Mutating a minibinder against a bacterial DUF6265 domain-containing protein

The target was a bacterial DUF6265 domain-containing protein.

Target sequence: MKSIFILLFCFSISCNAQNTLKLAKGEESPKATLEDVSWISGHWKGEAFGGIAEEIWSPPLGDSMMFVFKLVADGKVQFYEIGHIQQTERTLILQLKHFHGSLKGWEEKDDTVDFKLVKIEDNRAYFEGFTVEKISANEINMYVVIGHEDGTSEEAKFNYKRVE

Starting minibinder: GLRNFRFYWLLFLMHYPDAEARTAFFDFLQALGNAESREDERRVIRDFLERARGILARLREEMPGFTPQQQRALNGLIAAYERFTREFRASE

The two are predicted to dock like this:
């Protein structure tokens, strides 16, 4: 019976179109190199929050792919992110910090927001709660999970087009 | 703290970009980034908490019309607002 009951069951169990992953308890990040994610390199723009999100990623150099993000809304930079994907000896980690338009930081001096690598696929790189998806050479999606204090979470999608 | 409080506003606006809430929050981010002292920062926070109270009260009245995802985001924001307000006032 593949009728309304199947659809209702899926809704009842919150059949999530999950684009993000987490490492299981005791699971380690897989082996990977920056070349596995070098396709993220470029200048990207998309709509977000009623404004424009802009992101620039460097190619691999010095065991790093650095990036900057800004949200422009109401004619002003509302905030920045600055970060990188870092090549460790074995794997990758994505780390970032948030800043006001004045470059005043949101995080304490020594704190970062960290996303351990979970999985690499042909067109997807999964970091914990942060997935980058290749649609084409000129289009990517980013999926970000924001958790609530009650243990639930929400997934947001950013669609980017390559500039030029 | 203040960092998490800002994340809850961003999360809500991602799912329900209410014009008044969006404007108030971005005005708050601008004012925080331009605060020149701890005293200025506290005044900016106090003013935003007052402005946000009315906005959140309105959104709560509208919540029956939201999707389940939007309701969760709003409820999370309201809880964060109440917790942060309590912490802020205890520090004054």
């Amino acid at each position: 019976m593949k009728s309304i009951f199947i659809l209702l069951f899926c809704f009842s169990i919150s059949c999530n179109a999950q684009n993000t992953l987490k490492l299981a308890k005791g699971e380690e990040s897989p082996k990977a190199t920056l070349e596995d994610v070098s396709w993220i390199s470029g200048h990207w723009k998309g709509e977000a929050f009623g404004g424009i999100a802009e992101e620039i990623w460097s190619p691999p150099l010095g065991d790093s792919m650095m990036f900057v993000f800004k949200l422009v809304a109401d004619g002003k930079v509302q905030f920045y992110e600055i970060g990188h994907i870092q090549q460790t000896e074995r794997t990758l980690i994505l780390q970032l910090k948030h800043f006001h338009g004045s470059l005043k930081g949101w995080e304490e001096k020594d704190d970062t927001v960290d996303f351990k690598l979970v999985k690499i696929e042909d067109n997807r790189a999964y970091f914990e709660g942060f997935t980058v998806e290749k649609i084409s050479a000129n289009e990517i999606n980013m999926y970000v999970v924001i958790g609530h204090e009650d243990g639930t979470s929400e997934e947001a999608k950013f669609n980017y087009k390559r500039v030029e | 703290g203040l960092r998490n409080f800002r994340f809850y506003w961003l999360l809500f606006l991602m799912h329900y970009p209410d014009a008044e809430a969006r404007t108030a929050f971005f005005d708050f981010l601008q004012a925080l980034g331009n605060a020149e002292s701890r005293e200025d920062e506290r005044r900016v926070i106090r003013d935003f908490l007052e402005r946000a109270r009315g906005i959140l009260a309105r959104l709560r009245e509208e919540m029956p019309g939201f999707t389940p995802q939007q309701q969760r985001a709003l409820n999370g924001l309201i809880a964060a607002y109440e917790r942060f307000t309590r912490e802020f006032r205890a520090s004054e």

All structures and binding effects here were computed, not measured.

1. The first design changed binder leucine 29 to serine. In helix 2, Leu29 lay against target Gln78 and Trp106, and its backbone hydrogen-bonded to His100. With serine in place, predicted binding roughly matched the starting sequence, which remained the working design. Ser29 hydrogen-bonded to the side chain and backbone of target Gln78, perhaps offsetting the lost packing.

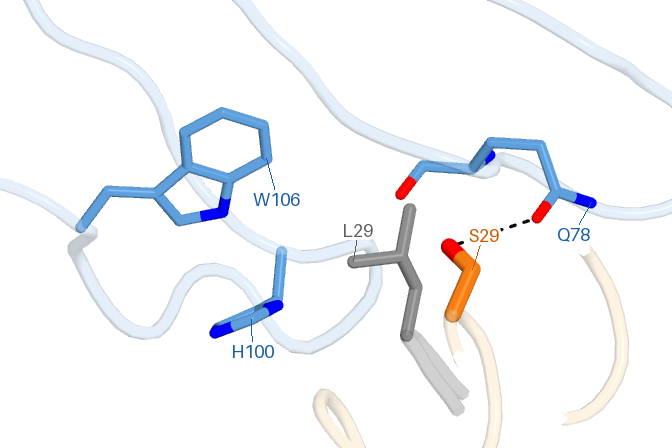
Leucine 29 to serine, with the old side chain in gray, the new one in orange, and target Gln78, His100 and Trp106 in blue. Here and below, any dashes link polar atoms that lie close in one sampled model; only those that persist from model to model count as bonds in the text.

2. Histidine 15 to phenylalanine replaced a helix 1 residue that only grazed target Glu154 and Glu155. So here's the deal: predicted binding improved, and this became the working design. Phe15 settled against target Glu154 and Ala156, suggesting that a larger, nonpolar ring covered that strand better.

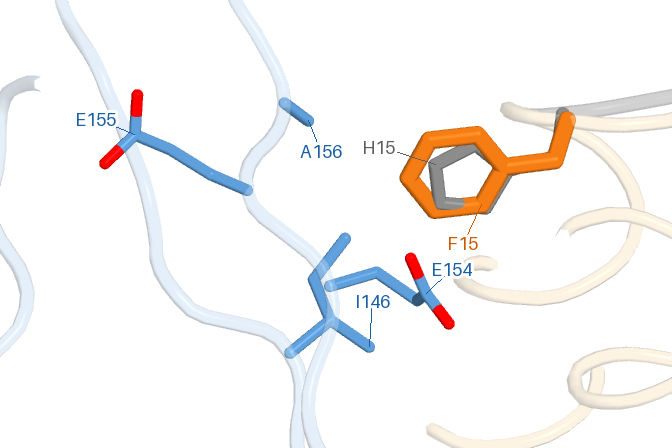
Histidine 15 to phenylalanine, with target Ile146, Glu154, Glu155 and Ala156.

3. Proline 17 to asparagine altered a loop residue with no lasting target contact. In simulations of the complex, the variant was predicted to bind less favorably than the working design and was dropped. Asn17 merely brushed target Phe49 and Gly50, while binder Arg22 lost its hydrogen bonds to their backbone. Proline's rigidity may have helped position the start of helix 2.

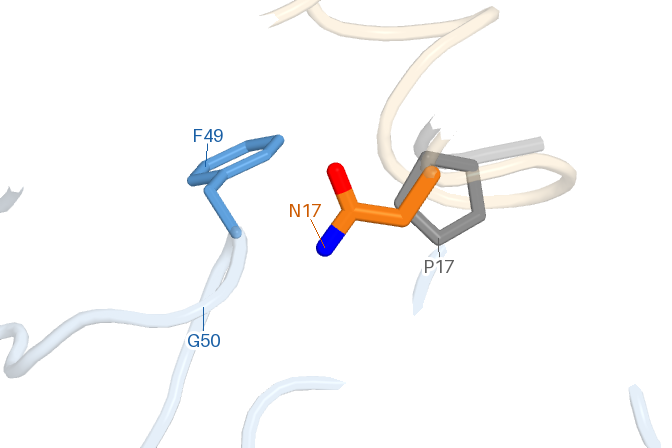
Proline 17 to asparagine, with target Phe49 and Gly50.

4. This design combined glycine 33 to glutamine in helix 2 with arginine 72 to histidine in helix 4. The Gly33 backbone hydrogen-bonded to target Ser102, and Arg72 formed a salt bridge with target Glu154. Once both mutations were in, the binder was predicted to hold far more loosely, so neither was kept. Gln33 contacted the target's His100 to Lys104 loop, and His72 hydrogen-bonded to target Thr152 and Glu154, but binder Phe7 and Leu10 came off target Trp106. Added bulk at position 33 may have shifted the binder, though neither mutation was isolated.

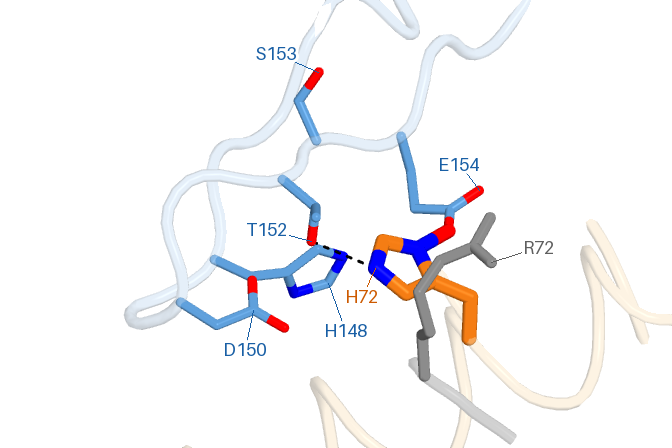
Arginine 72 to histidine, with target His148, Thr152, Ser153 and Glu154.

5. Arginine 83 to lysine changed the helix 4 residue that formed a salt bridge with target Glu149. With lysine in place, the modelled binder appeared to match the working design, which kept arginine. Lys83 made the same bridge, so either positive side chain seemed to serve.

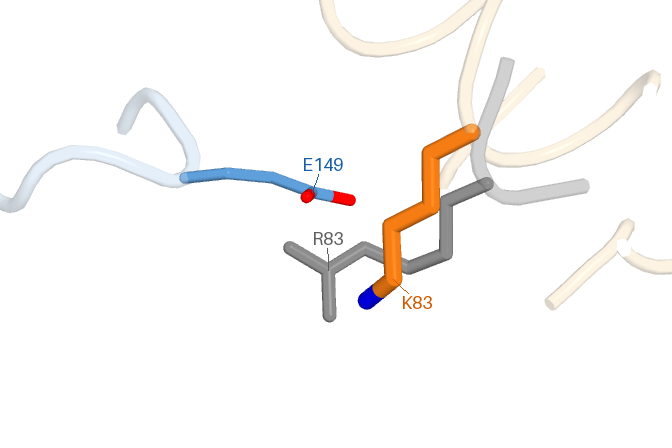
Arginine 83 to lysine, with target Glu149.

6. Leucine 13 to phenylalanine in helix 1 came with arginine 72 to lysine. Leu13 skimmed target Phe49, and Arg72 paired with target Glu154. Here's how that went: predicted binding worsened, and both were discarded. Phe13 found no consistent partner, Lys72 bridged to target Asp150 instead, and binder Arg6 and Leu10 lost contacts with target His100 and Trp106, respectively. The ring apparently added nothing at the interface, but either mutation could have caused the decline.

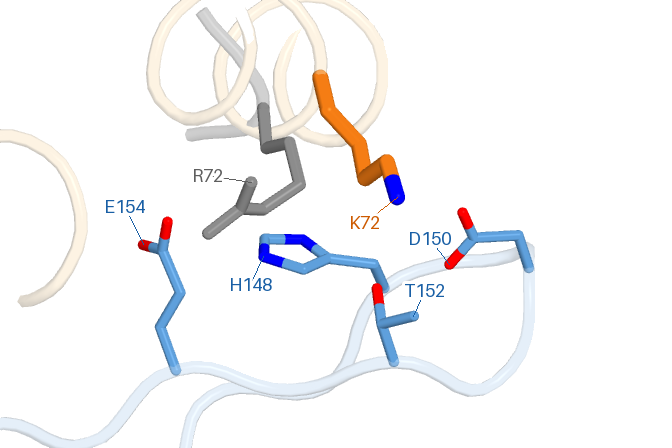
Arginine 72 to lysine, with target His148, Asp150, Thr152 and Glu154.

7. Methionine 14 to glutamine replaced a helix 1 side chain nestled among target Phe49, Ile146, Ala156 and Phe158. In simulations, this variant was predicted to bind more favorably, and it became the working design. Gln14 stayed against both phenylalanines and hydrogen-bonded to the Phe49 backbone, which binder Arg22 released. Binder Tyr8 also gained contacts with target Ile146 and Gly147. Glutamine probably suited the site because it offered a reach like methionine's with an amide able to satisfy exposed backbone.

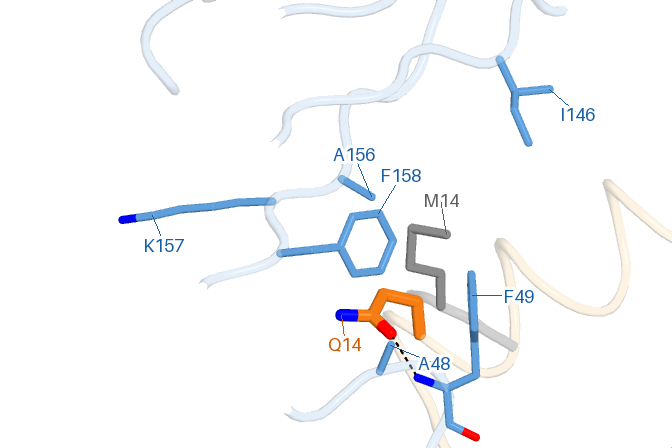
Methionine 14 to glutamine, with target Phe49, Ile146, Ala156 and Phe158.

8. Next came arginine 6 to methionine in helix 1 and phenylalanine 26 to tyrosine in helix 2. Arg6 hydrogen-bonded to target His100 and leaned on Trp106, while Phe26 covered target Leu71, Ala73 and Gln78. Once both were introduced, the binder was expected to grip more tightly, and the pair entered the working design. Met6 kept the Trp106 contact without the hydrogen bond. Tyr26 preserved the ring packing and added a hydrogen bond to the target's Phe49 backbone. Either that bond or a less polar neighbor for Trp106 could have helped.

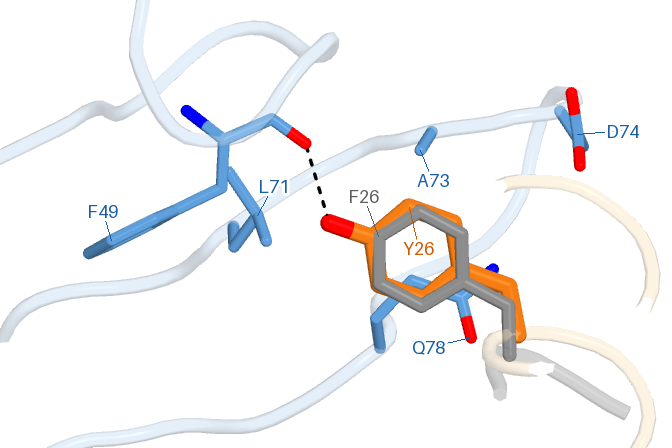
Phenylalanine 26 to tyrosine, with target Phe49, Leu71, Ala73 and Gln78.

9. Threonine 23 to asparagine and leucine 29 to threonine both fell in helix 2. Thr23 lightly touched target Asp74, and Leu29 rested on target Gln78. With these in place, the binder was predicted to fall far short of the working design, and neither carried forward. Asn23 had no stable contact, while Thr29 hydrogen-bonded to Gln78. Since serine had been tolerated at 29, polarity alone seemed an unlikely cause. Threonine's branching near the backbone might have strained the helix, or Asn23 might have been responsible.

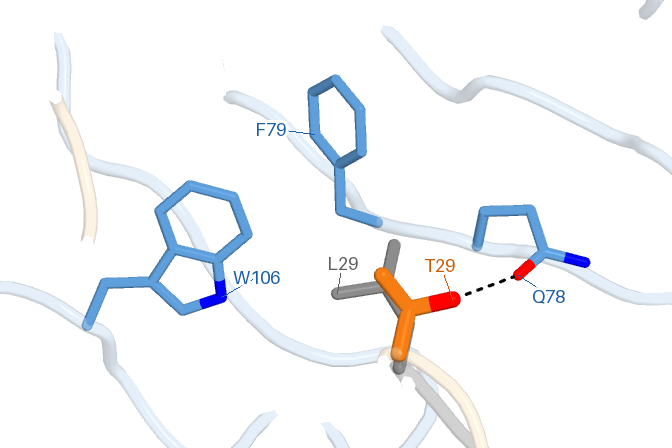
Leucine 29 to threonine, with target Gln78, Phe79 and Trp106.

10. Phenylalanine 7 to aspartate removed a helix 1 ring that sat against target His98 and Trp106. So here's the deal with this one: computed binding was about the same, and the working design kept Phe7. Asp7 only grazed target Ile146, while binder Arg3 gained a hydrogen bond to target His98. That may have compensated, but the contacts did not fully explain why the ring was dispensable.

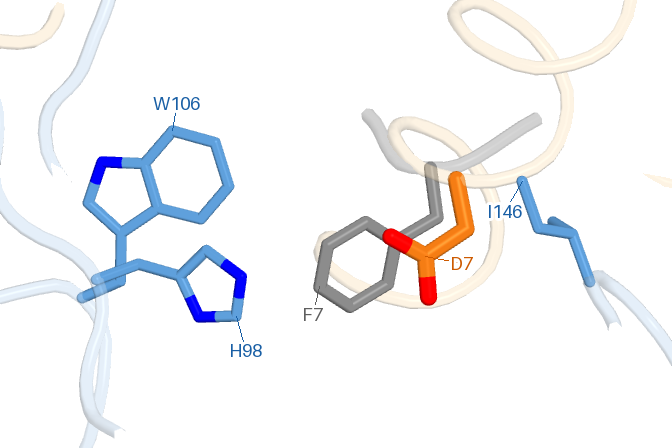
Phenylalanine 7 to aspartate, with target His98, Trp106 and Ile146.

11. Tyrosine 8 to glutamate changed a helix 1 residue lying against target Glu149. In the simulated complex, the variant's predicted binding was more favorable, making it the new working design. Glu8 touched and hydrogen-bonded to target His148, although binder Asn4 lost its bond to Glu149. A carboxylate paired with histidine plausibly gave a more specific interaction than the tyrosine ring had.

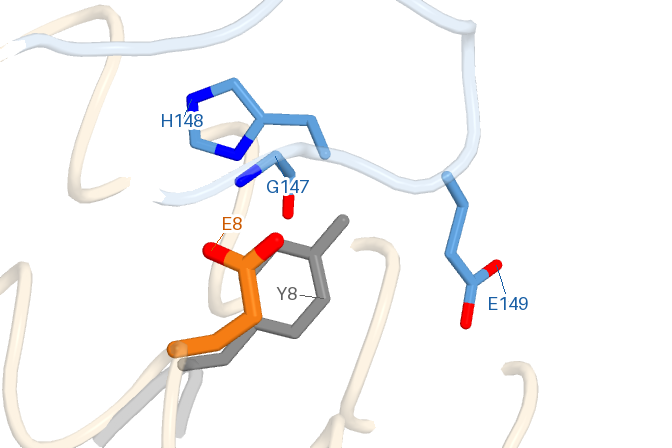
Tyrosine 8 to glutamate, with target Gly147, His148 and Glu149.

12. Proline 17 to serine was paired with glycine 33 to leucine. The loop proline just reached target Gly50, and the Gly33 backbone hydrogen-bonded to target Ser102 and Lys104. Once these were made, modelled binding was looser, so the working design stood. Ser17 made no persistent contact. Leu33 pressed against target Gly101 and Ser102 without glycine's hydrogen bonds, and binder Ala35 lost its backbone bond to Lys104. A side chain at 33 may have hindered close approach to this loop, though losing the proline could also have mattered.

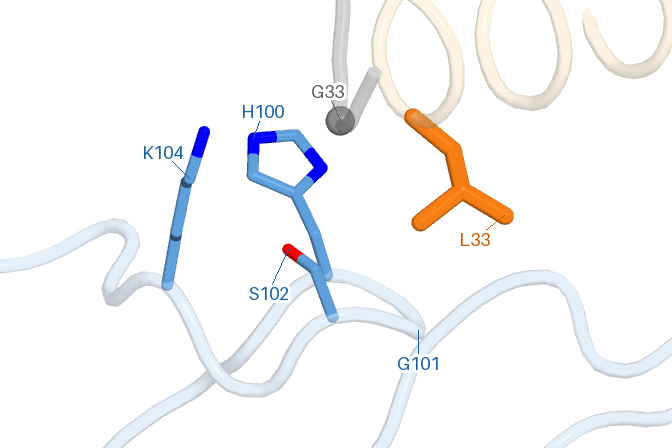
Glycine 33 to leucine, with target His100, Gly101, Ser102 and Lys104.

13. Arginine 83 to serine shortened a side chain that lay along target Glu149 and paired with its charge. With serine in place, the binder appeared to equal the working design in the predictions, and Arg83 stayed. Ser83 hydrogen-bonded to Glu149, suggesting that a neutral polar group could stand in for arginine or lysine.

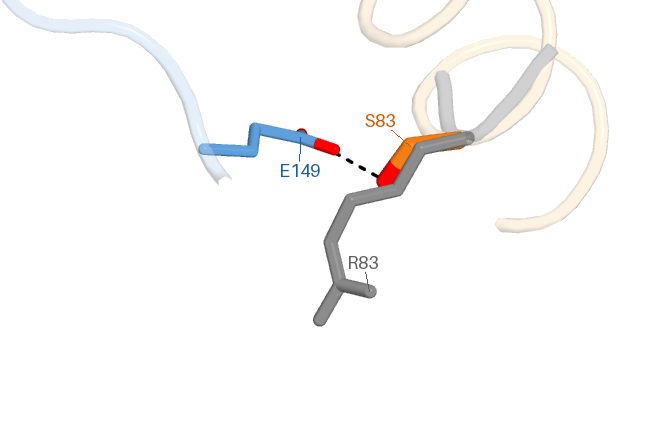
Arginine 83 to serine, with target Glu149.

14. Tyrosine 26 to tryptophan enlarged the ring that covered target Leu71, Ala73 and Gln78 and bonded to the Phe49 backbone. Here's the upshot: predicted binding hardly moved, and tyrosine was retained. Trp26 kept the packing and extended it to Phe49, but the hydrogen bond disappeared, as did binder Arg22's salt bridge to target Asp74. Extra aromatic surface may have balanced those polar losses.

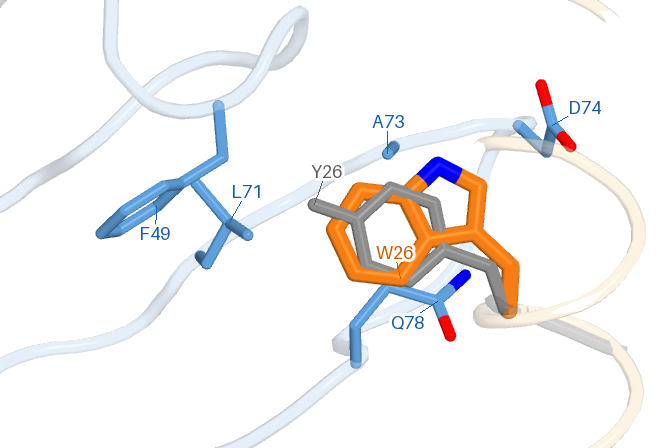
Tyrosine 26 to tryptophan, with target Phe49, Leu71, Ala73, Asp74 and Gln78.

15. Leucine 29 to histidine changed the helix 2 residue resting on target Gln78. In simulations, the variant was predicted to bind far less favorably than the working design and was set aside. His29 hydrogen-bonded to the Gln78 backbone and reached target Phe79 and Trp106, so the contacts alone did not explain the drop. A rigid polar ring may have been costly to bury where flexible leucine or small serine could fit.

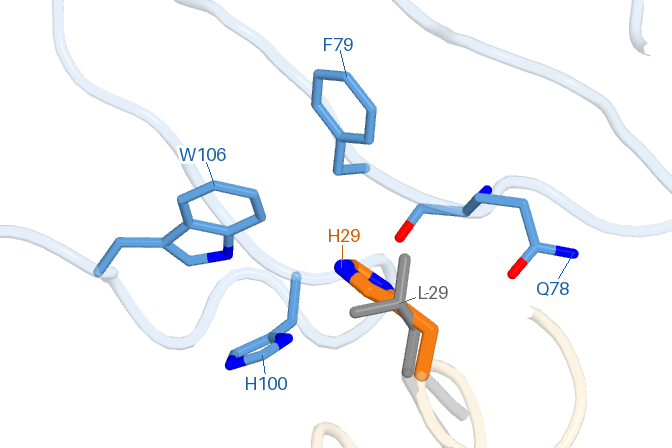
Leucine 29 to histidine, with target Gln78, Phe79, His100 and Trp106.

16. Arginine 72 to alanine trimmed the helix 4 side chain that lay against target Glu154 and formed a salt bridge with it. Once alanine was in, the binder was predicted to bind much as before, and the working design was unchanged. Ala72 scarcely reached target His148 and Glu154. The bridge therefore looked dispensable, suggesting that the declines in designs 4 and 6 came from the accompanying mutations or from histidine and lysine themselves.

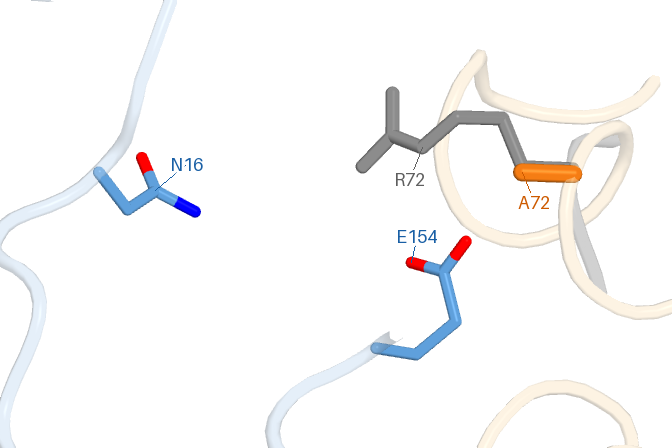
Arginine 72 to alanine, with target Asn16 and Glu154.

The best overall was design 11, predicted to bind far better than the start and with a confidently modelled interface. It carried arginine 6 to methionine, tyrosine 8 to glutamate, methionine 14 to glutamine, histidine 15 to phenylalanine and phenylalanine 26 to tyrosine.

Final sequence: GLRNFMFEWLLFLQFYPDAEARTAFYDFLQALGNAESREDERRVIRDFLERARGILARLREEMPGFTPQQQRALNGLIAAYERFTREFRASE

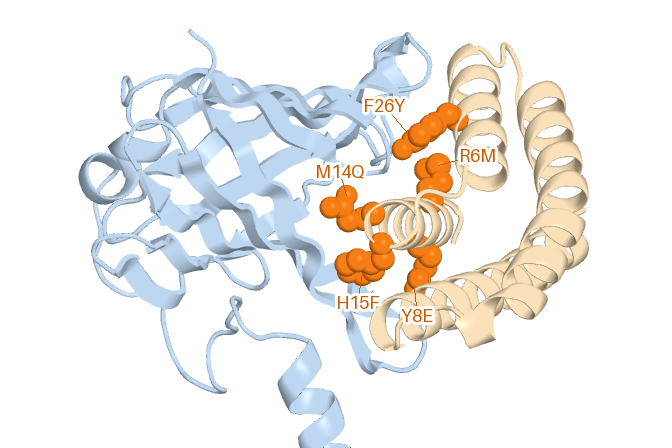
The whole final complex, with the target in pale blue, the binder in pale orange and side chains that differ from the start as orange spheres.

For this target, the predictions favored nonpolar packing from binder helices 1 and 2, supplemented by well-placed hydrogen bonds. On helix 1, that meant a hydrogen bond acceptor at 8 for target His148, an amide at 14 for the target's Phe49 and Lys157 backbone, and a nonpolar ring at 15 against target Glu154. Binder Leu10 covered target Phe49 and Phe79, and binder Leu11 met target Ile146, though neither leucine was varied. Methionine at 6, beside target Trp106, was favored together with tyrosine at 26.

On helix 2, the predictions supported tyrosine or tryptophan at 26 over target Leu71, Ala73 and Gln78, leucine or small serine at 29, and glycine at 33 beside the target's Ser102 loop. They also favored keeping the binder's loop proline at 17. The ring at binder position 7 and the salt bridges from 72 and 83 were each replaceable. The clearest things to avoid were histidine at 29 and asparagine at 17. Threonine at 29 and bulky residues at 13 or 33 also looked unfavorable, but were only seen alongside other mutations.